A glutamate in a proline-rich loop is the landmark of this site on 7,8-dihydroneopterin aldolase from Bacillaceae. The binder is a nanobody, numbered sequentially along its chain rather than by an antibody scheme. All complexes here are modelled, so structures and binding outcomes alike are predictions, not measurements.

Target: MDKIHVKGMKFYGYHGLYPEENKLGQRYIVHLTIETDLSKAGKTDHMDNSIDYGRIYEVTKEIVEGRARKLVEALAEDIASQLFHAFPTINGINVEIEKPEAPIPGQFDAVGVEIYRENPL

Starting binder: QVKLEESGGGLVQAGGSLRLSCAASGRPGEVYTDGWFRQTPGKERELVAAIFGRNGSTHYADSVKGRFTISRDNAKSTVYLQMNSLKPEDTAVYYCAAGFYGTYPLYWGPGTQVTVSS

A model of the two together, with the target as the first chain:
Amino acid sequence: MDKIHVKGMKFYGYHGLYPEENKLGQRYIVHLTIETDLSKAGKTDHMDNSIDYGRIYEVTKEIVEGRARKLVEALAEDIASQLFHAFPTINGINVEIEKPEAPIPGQFDAVGVEIYRENPL
Amino acid sequence: QVKLEESGGGLVQAGGSLRLSCAASGRPGEVYTDGWFRQTPGKERELVAAIFGRNGSTHYADSVKGRFTISRDNAKSTVYLQMNSLKPEDTAVYYCAAGFYGTYPLYWGPGTQVTVSS
């Protein structure tokens, strides 16, 4: 399956179970791998046959910077769900969310989740 | 017992500068995040700036970007907010807050008044 990548989208959000997460916030980094057929866009060289990266970014931004979720798993589910709604031609979406400043002691680059969902339609 | 205490507030003319300090004592562990909030009458506290303990990265509210700078001196257990190019709309009570790793609550200072006259 052909893939569109939107990597390293950076947002500031207030999701989480801890008060410091809900009040002080933290950075969220979102990586998307979108499965869709790119052959028509590639053969015709017309943007009408592809998916607008700017729209993908704005849908993702609205969710991540919207109401706070308790779990990053729920955030990832909402991103996948809204992208299928906005772009029905997507076959599958991989959503990876990183929290480089999570309130967990230790030395690491980030913690997070990664989910894969097929278009329910 | 964690105690946070702000200092450096006061009256300043528009365009002026102030430096707020927040001294911490009785810390229960390593700092996760230090932040500065502000509150005007009739409004909720808003985050002004945050600095993260793990990587030193900073975040600023859009209304203060380019004018305010948060910094931390770990040796003195003190967090600073340098406020430049002050505007009357920056008038508020400023609070420092700190979160520490684990399940401890977020800790707050008593606040310091900043008044910017036109």
């Amino acid at each position: 399956m052909d893939k569109i990548h939107v990597k390293g989208m950076k947002f500031y959000g207030y999701h989480g179970l801890y008060p410091e997460e809900n009040k002080l916030g933290q950075r969220y980094i979102v990586h998307l791998t979108i499965e869709t057929d790119l052959s028509k866009a590639g053969k015709t060289d017309h943007m009408d046959n592809s998916i607008d990266y700017g729209r993908i970014y704005e849908v993702t931004k609205e969710i991540v910077e919207g109401r706070a979720r308790k779990l990053v798993e729920a955030l990832a589910e909402d991103i996948a769900s809204q992208l299928f709604h906005a772009f029905p031609t997507i076959n599958g979406i991989n959503v990876e969310i990183e929290k480089p400043e999570a309130p967990i002691p230790g030395q690491f680059d980030a913690v997070g989740v990664e989910i894969y969902r097929e278009n329910p339609l | 017992q964690v105690k946070l205490e702000e200092s450096g507030g006061g009256l300043v003319q528009a365009g002026g500068s102030l430096r707020l300090s927040c001294a911490a004592s009785g810390r229960p562990g390593e700092v996760y995040t230090d932040g500065w909030f502000r509150q005007t009458p009739g409004k909720e506290r808003e985050l002004v700036a945050a600095i993260f303990g793990r990587n030193g990265s900073t975040h600023y509210a859009d209304s203060v970007k380019g004018r305010f700078t948060i910094s931390r001196d770990n040796a003195k257990s003190t967090v600073y907010l340098q406020m430049n190019s002050l505007k009357p709309e920056d008038t508020a009570v400023y609070y420092c807050a700190a979160g520490f790793y684990g399940t401890y609550p977020l800790y707050w200072g008593p606040g310091t008044q900043v008044t910017v006259s036109s």

That glutamate is the target's E101. The site also includes a helix carrying P19, E20, K23 and L24, and strand residues Y12, Q26 and R27. The starting binder is the current lead until a candidate beats it.

## Candidate 1: Y32F, T33G

Were the binder to take on Y32F and T33G, the predicted result would be a large loss of binding. In CDR1, Y32 lies against the target's E20 and E101 to P103 and hydrogen-bonds to the E101 backbone, while T33 meets target L24. The edits remove a hydroxyl and a whole side chain, and no reliable pose emerges to show which matters more.

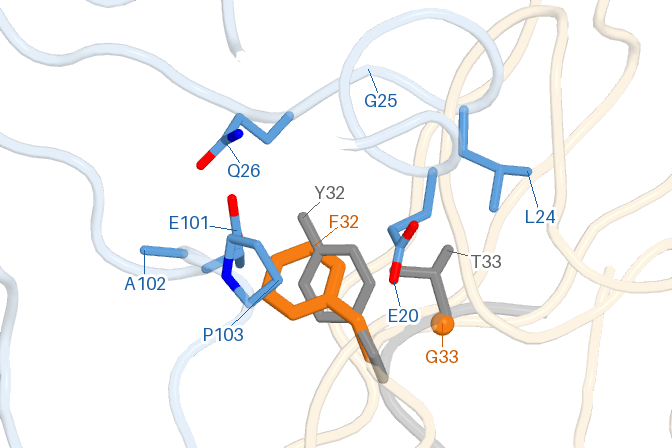
Y32F and T33G laid onto the earlier pose near target L24 and E101, with old side chains gray, new ones orange and target residues blue. The close-ups each come from a single predicted structure, whose polar contacts are dashed; only those that persist from model to model count as bonds in the text.

## Candidate 2: F52I, Y104F

Consider F52I with Y104F. Predicted affinity falls far below the current lead's. F52 in CDR2 rests against target Y12, Q26 and E101, whereas Y104 in CDR3 only grazes target E20. The pose becomes uncertain, but losing the broad ring at 52 seems the likelier cause.

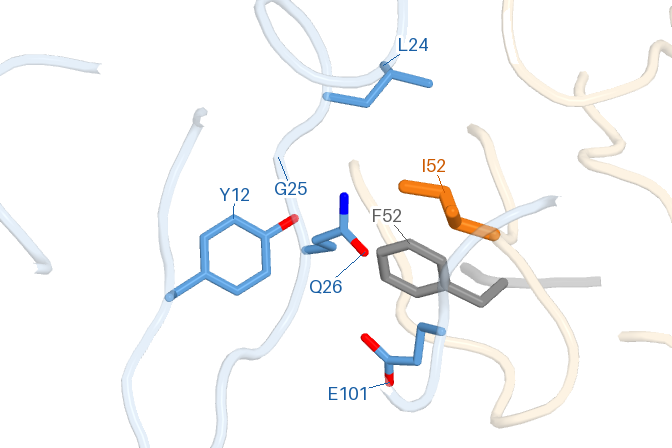
F52I near target Y12, Q26 and E101.

## Candidate 3: A50I, F52R

The A50I, F52R form is predicted to grip the target far less tightly, and it finds no settled pose. A50 in CDR2 brushes target Y12 and L24. Isoleucine may crowd that spot, while arginine trades the F52 ring for a flexible, charged chain.

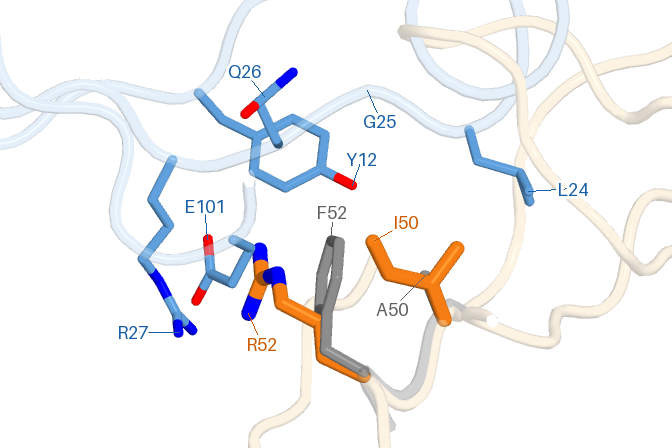
A50I and F52R laid onto the earlier pose near target Y12, L24 and Q26.

## Candidate 4: G99A, L106I

With G99A and L106I, the expected result is improved binding. In CDR3, G99 has no lasting target contact, but alanine lightly touches target E20 and L24. Isoleucine at 106 keeps target E20 and K23 and exchanges L24 for P19. Either edit could improve the fit to the helix, and both enter the current lead.

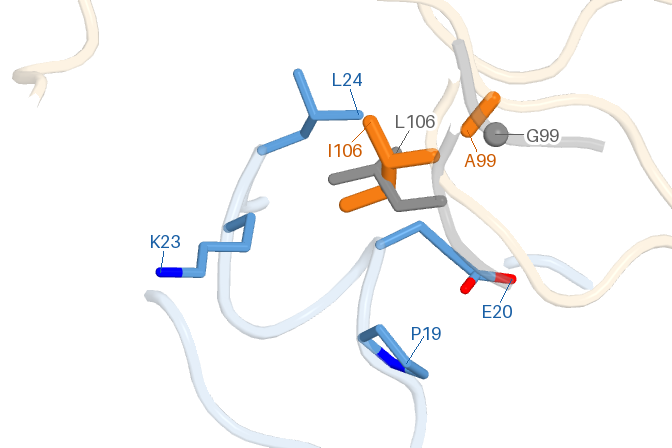
G99A and L106I beside target P19, E20, K23 and L24.

## Candidate 5: T33V, Y104E

Take T33V with Y104E. Computed affinity rises over the current lead. Valine keeps threonine's shape and its contact with target L24, but replaces a hydroxyl with a methyl, which plausibly suits a leucine neighbor. Binder 104 only skims target P19 and E20 before and after, while binder I106 gains L24. Both edits carry forward.

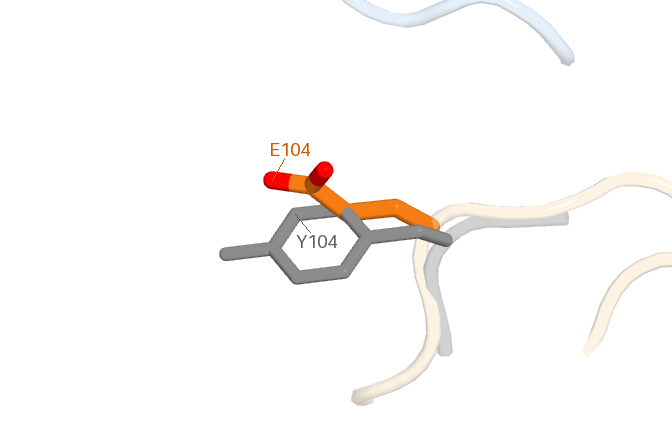
Y104E, with no target residue close enough to be drawn.

## Candidate 6: Y32F, I106L

The Y32F, I106L form is modelled as gripping less tightly. Phenylalanine keeps tyrosine's nonpolar contacts but loses the hydrogen bond to the target's E101 backbone. Leucine at 106 lets go of target P19 and L24. Since a pose survives Y32F here, T33G may have contributed to candidate 1's collapse, although the backgrounds differ.

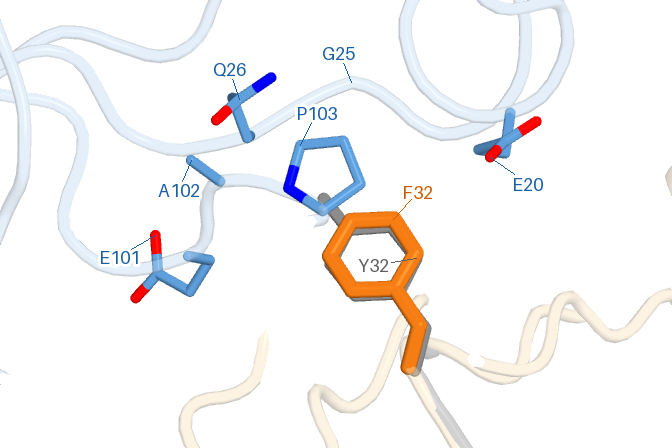
Y32F near target E20, E101, A102 and P103.

## Candidate 7: A50Y, S57T

Should the binder adopt A50Y and S57T, a large loss of binding is predicted, with no dependable pose. Tyrosine adds a bulky ring where alanine just reaches target Y12 and L24. Threonine could in principle keep the S57 hydrogen bond to target E101, so I suspect crowding at 50.

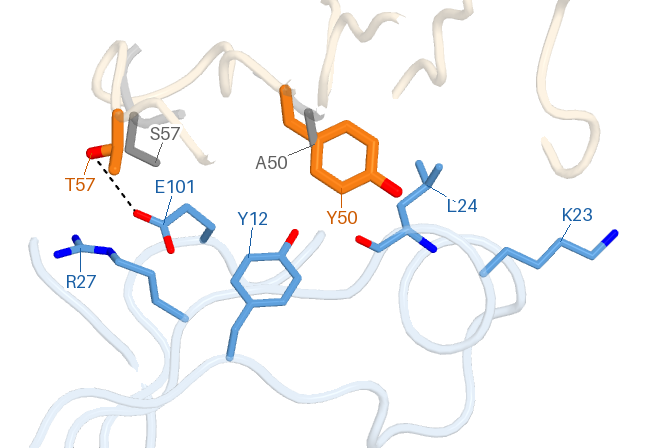
A50Y and S57T near target Y12, L24 and E101.

## Candidate 8: Y101L, I106A

Consider Y101L with I106A. Expected affinity is lower than the current lead's. The binder's Y101 in CDR3 spans target P103, I104 and P105, but leucine reaches only P103. Alanine at 106 retains only target L24. Binder Y32 also shifts its hydrogen bonding from E101 to target G25 and Q26, suggesting that the smaller side chains change how the binder sits.

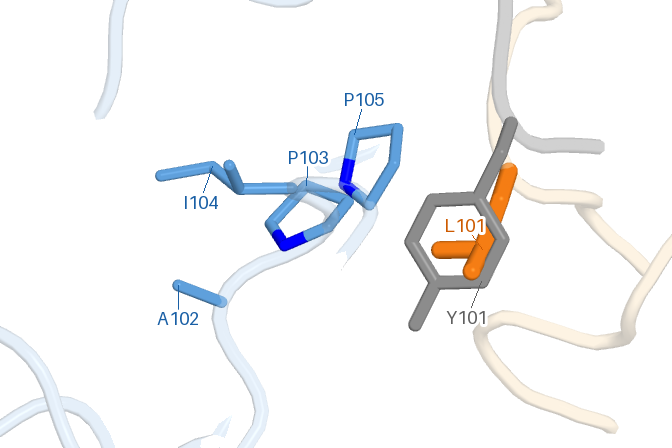
Binder Y101L beside target P103, I104 and P105.

## Candidate 9: Y32S, G35S

The Y32S, G35S form has a much weaker predicted grip. Serine at 32 loses the bond to the target's E101 backbone and merely grazes P103, so a hydroxyl without the ring's reach seems insufficient. CDR1 position 35 still brushes target L24, while framework L47 leaves target Y14 and L24 for Y12.

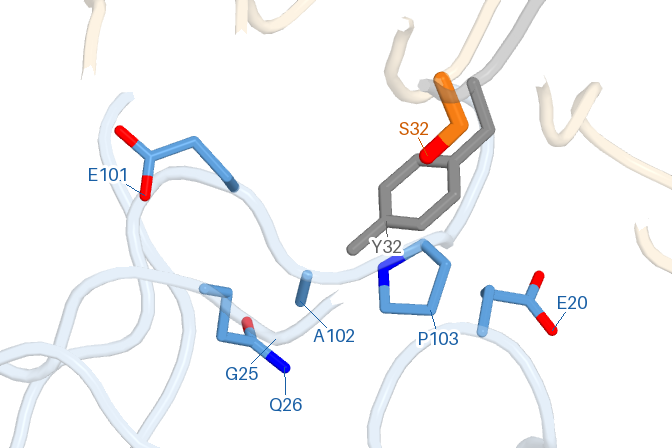
Y32S near target E20, E101 and P103.

## Candidate 10: Y101T, I106F

Were the binder given Y101T and I106F, modelled binding would drop sharply. Threonine still meets target P103 to P105. Phenylalanine keeps target P19, E20 and K23 but loses L24, and binder Y32 switches its backbone partner from E101 to G25. These modest changes don't fully explain so large a drop.

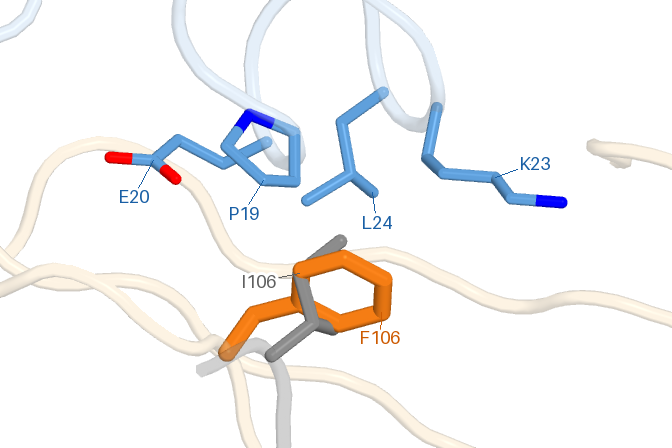
I106F beside target P19, E20, K23 and L24.

## Candidate 11: G35N, A50F

Now take G35N with A50F. Predicted affinity is far below the current lead's, and the pose is unresolved. Both edits enlarge small binder residues that lightly touch target L24, where there may be little room to spare.

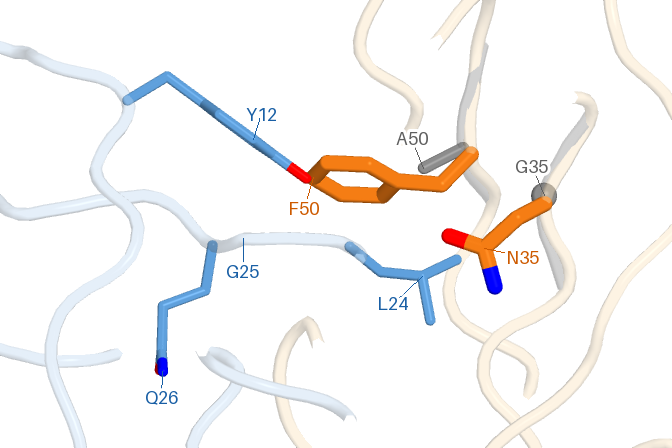
G35N and A50F laid onto the earlier pose near target Y12 and L24.

## Candidate 12: Y32G, G35K

The Y32G, G35K form is expected to hold the target far more weakly, and no convincing pose appears. Glycine removes the ring and hydroxyl that engage the target's E101 loop, while lysine brings length and charge next to nonpolar target L24. Either could be enough.

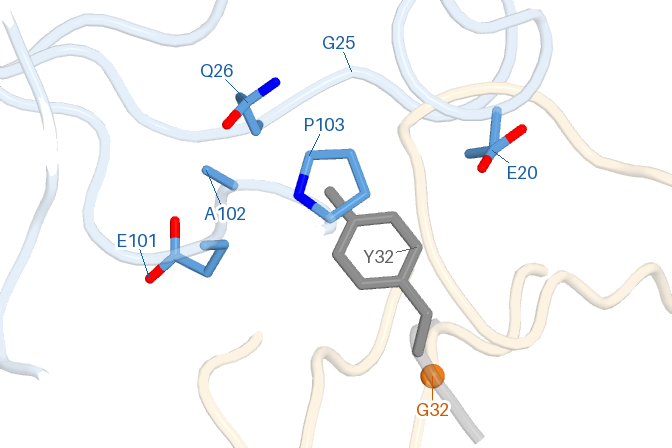
Y32G laid onto the earlier pose near target E20, E101 and P103.

## Candidate 13: S57D, H59I

With S57D and H59I in CDR2, the computed result is a large loss of binding. Aspartate forms a salt bridge with target R27, but replaces serine's hydrogen bond to target E101 with a nearby like charge. Isoleucine keeps histidine's contact with target Y12 and adds R27. Meanwhile, binder N55 loses its bond to E101 and F52 leaves Y12. Repulsion and the disturbed loop probably outweigh the new contacts.

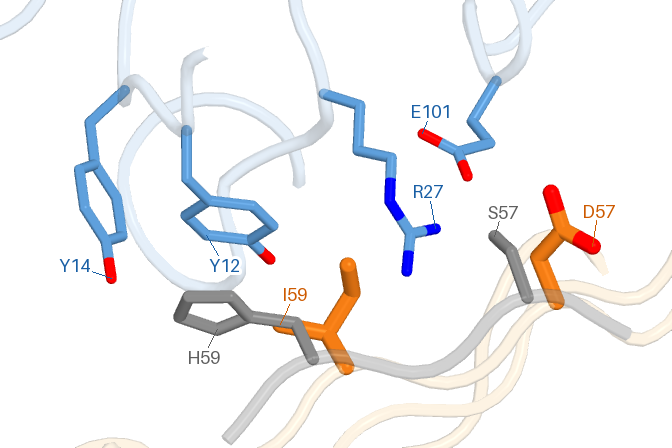
S57D and H59I near target Y12, R27 and E101.

## Candidate 14: E104R, P105L

Consider E104R with P105L. Predicted affinity is raised over the current lead. Where glutamate only skims target P19 and E20, arginine lies against target Y18 and hydrogen-bonds to it. Its positive charge may also suit acidic E20. Leucine at binder 105 brushes E20, whereas proline has no steady contact. Arginine looks the likelier contributor, though it isn't tested alone, and both edits join the current lead.

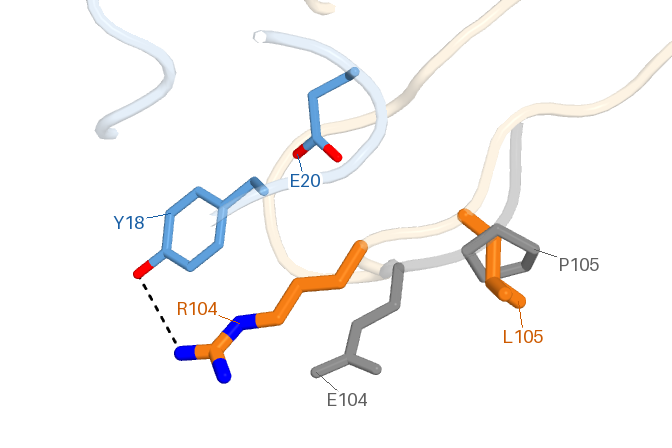
E104R and P105L near target Y18 and E20.

## Candidate 15: Y32R, R54E

The Y32R, R54E form grips less tightly in the prediction. Arginine at 32 preserves the bond to the target's E101 backbone and the P103 contact, but loses E20 and A102. The original R54 in CDR2 hydrogen-bonds to the backbone of target P100, A102, I104 and G106 and rests against F108. Glutamate cannot donate such bonds and makes no lasting contact. Binder N55 also loses its bond to E101.

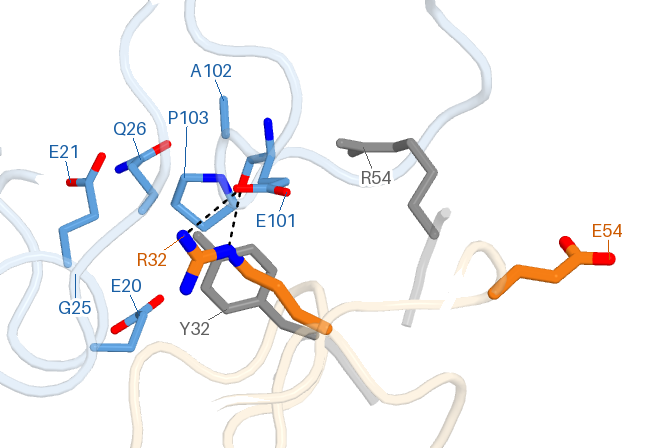
Y32R and R54E, with target E20, E101, A102 and P103.

## Candidate 16: Y32H, V33M

Were the binder to carry Y32H and V33M, predicted binding would fall steeply. Histidine retains only target P103 and loses the E101 backbone bond. Methionine still touches target L24, but binder L47 loses Y14 and L24, perhaps because the longer chain shifts the fit. A new salt bridge from binder R104 to target E20 evidently doesn't compensate.

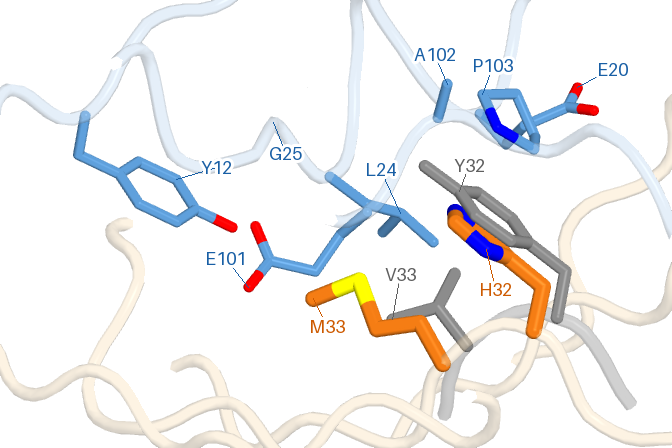
Y32H and V33M near target E20, L24, E101 and P103.

## What this target wants

The best design is candidate 14, predicted to bind far better than the start. It carries T33V, G99A, Y104R, P105L and L106I.

Final binder: QVKLEESGGGLVQAGGSLRLSCAASGRPGEVYVDGWFRQTPGKERELVAAIFGRNGSTHYADSVKGRFTISRDNAKSTVYLQMNSLKPEDTAVYYCAAAFYGTRLIYWGPGTQVTVSS

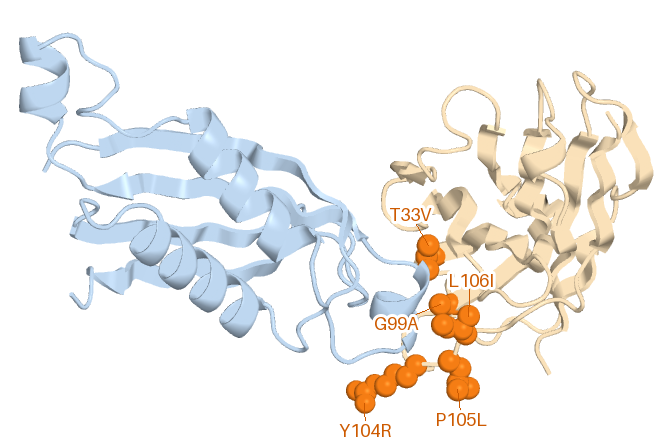
The final complex, with the target pale blue, the binder pale orange and side chains that differ from the start as orange spheres.

Every candidate pairs two edits, so individual preferences are inferences. Around the target's E101 loop, the predictions favor keeping the binder's original residues. Y32 supplies both a ring and a backbone hydrogen bond, F52 and Y101 offer broad aromatic faces, R54 donates bonds to the loop backbone, and neutral N55 and S57 bond to E101.

Along the target helix, they favor compact nonpolar side chains in V33, A99 and I106, with framework F37 and L47 also covering L24. At the edge, they favor R104 reaching target Y18, accompanied by L105.

The predictions argue against enlarging binder G35 or A50, replacing Y32, or putting acidic residues at 54 or 57. A new salt bridge is no assurance of better predicted binding when it comes at the cost of the bonds around target E101.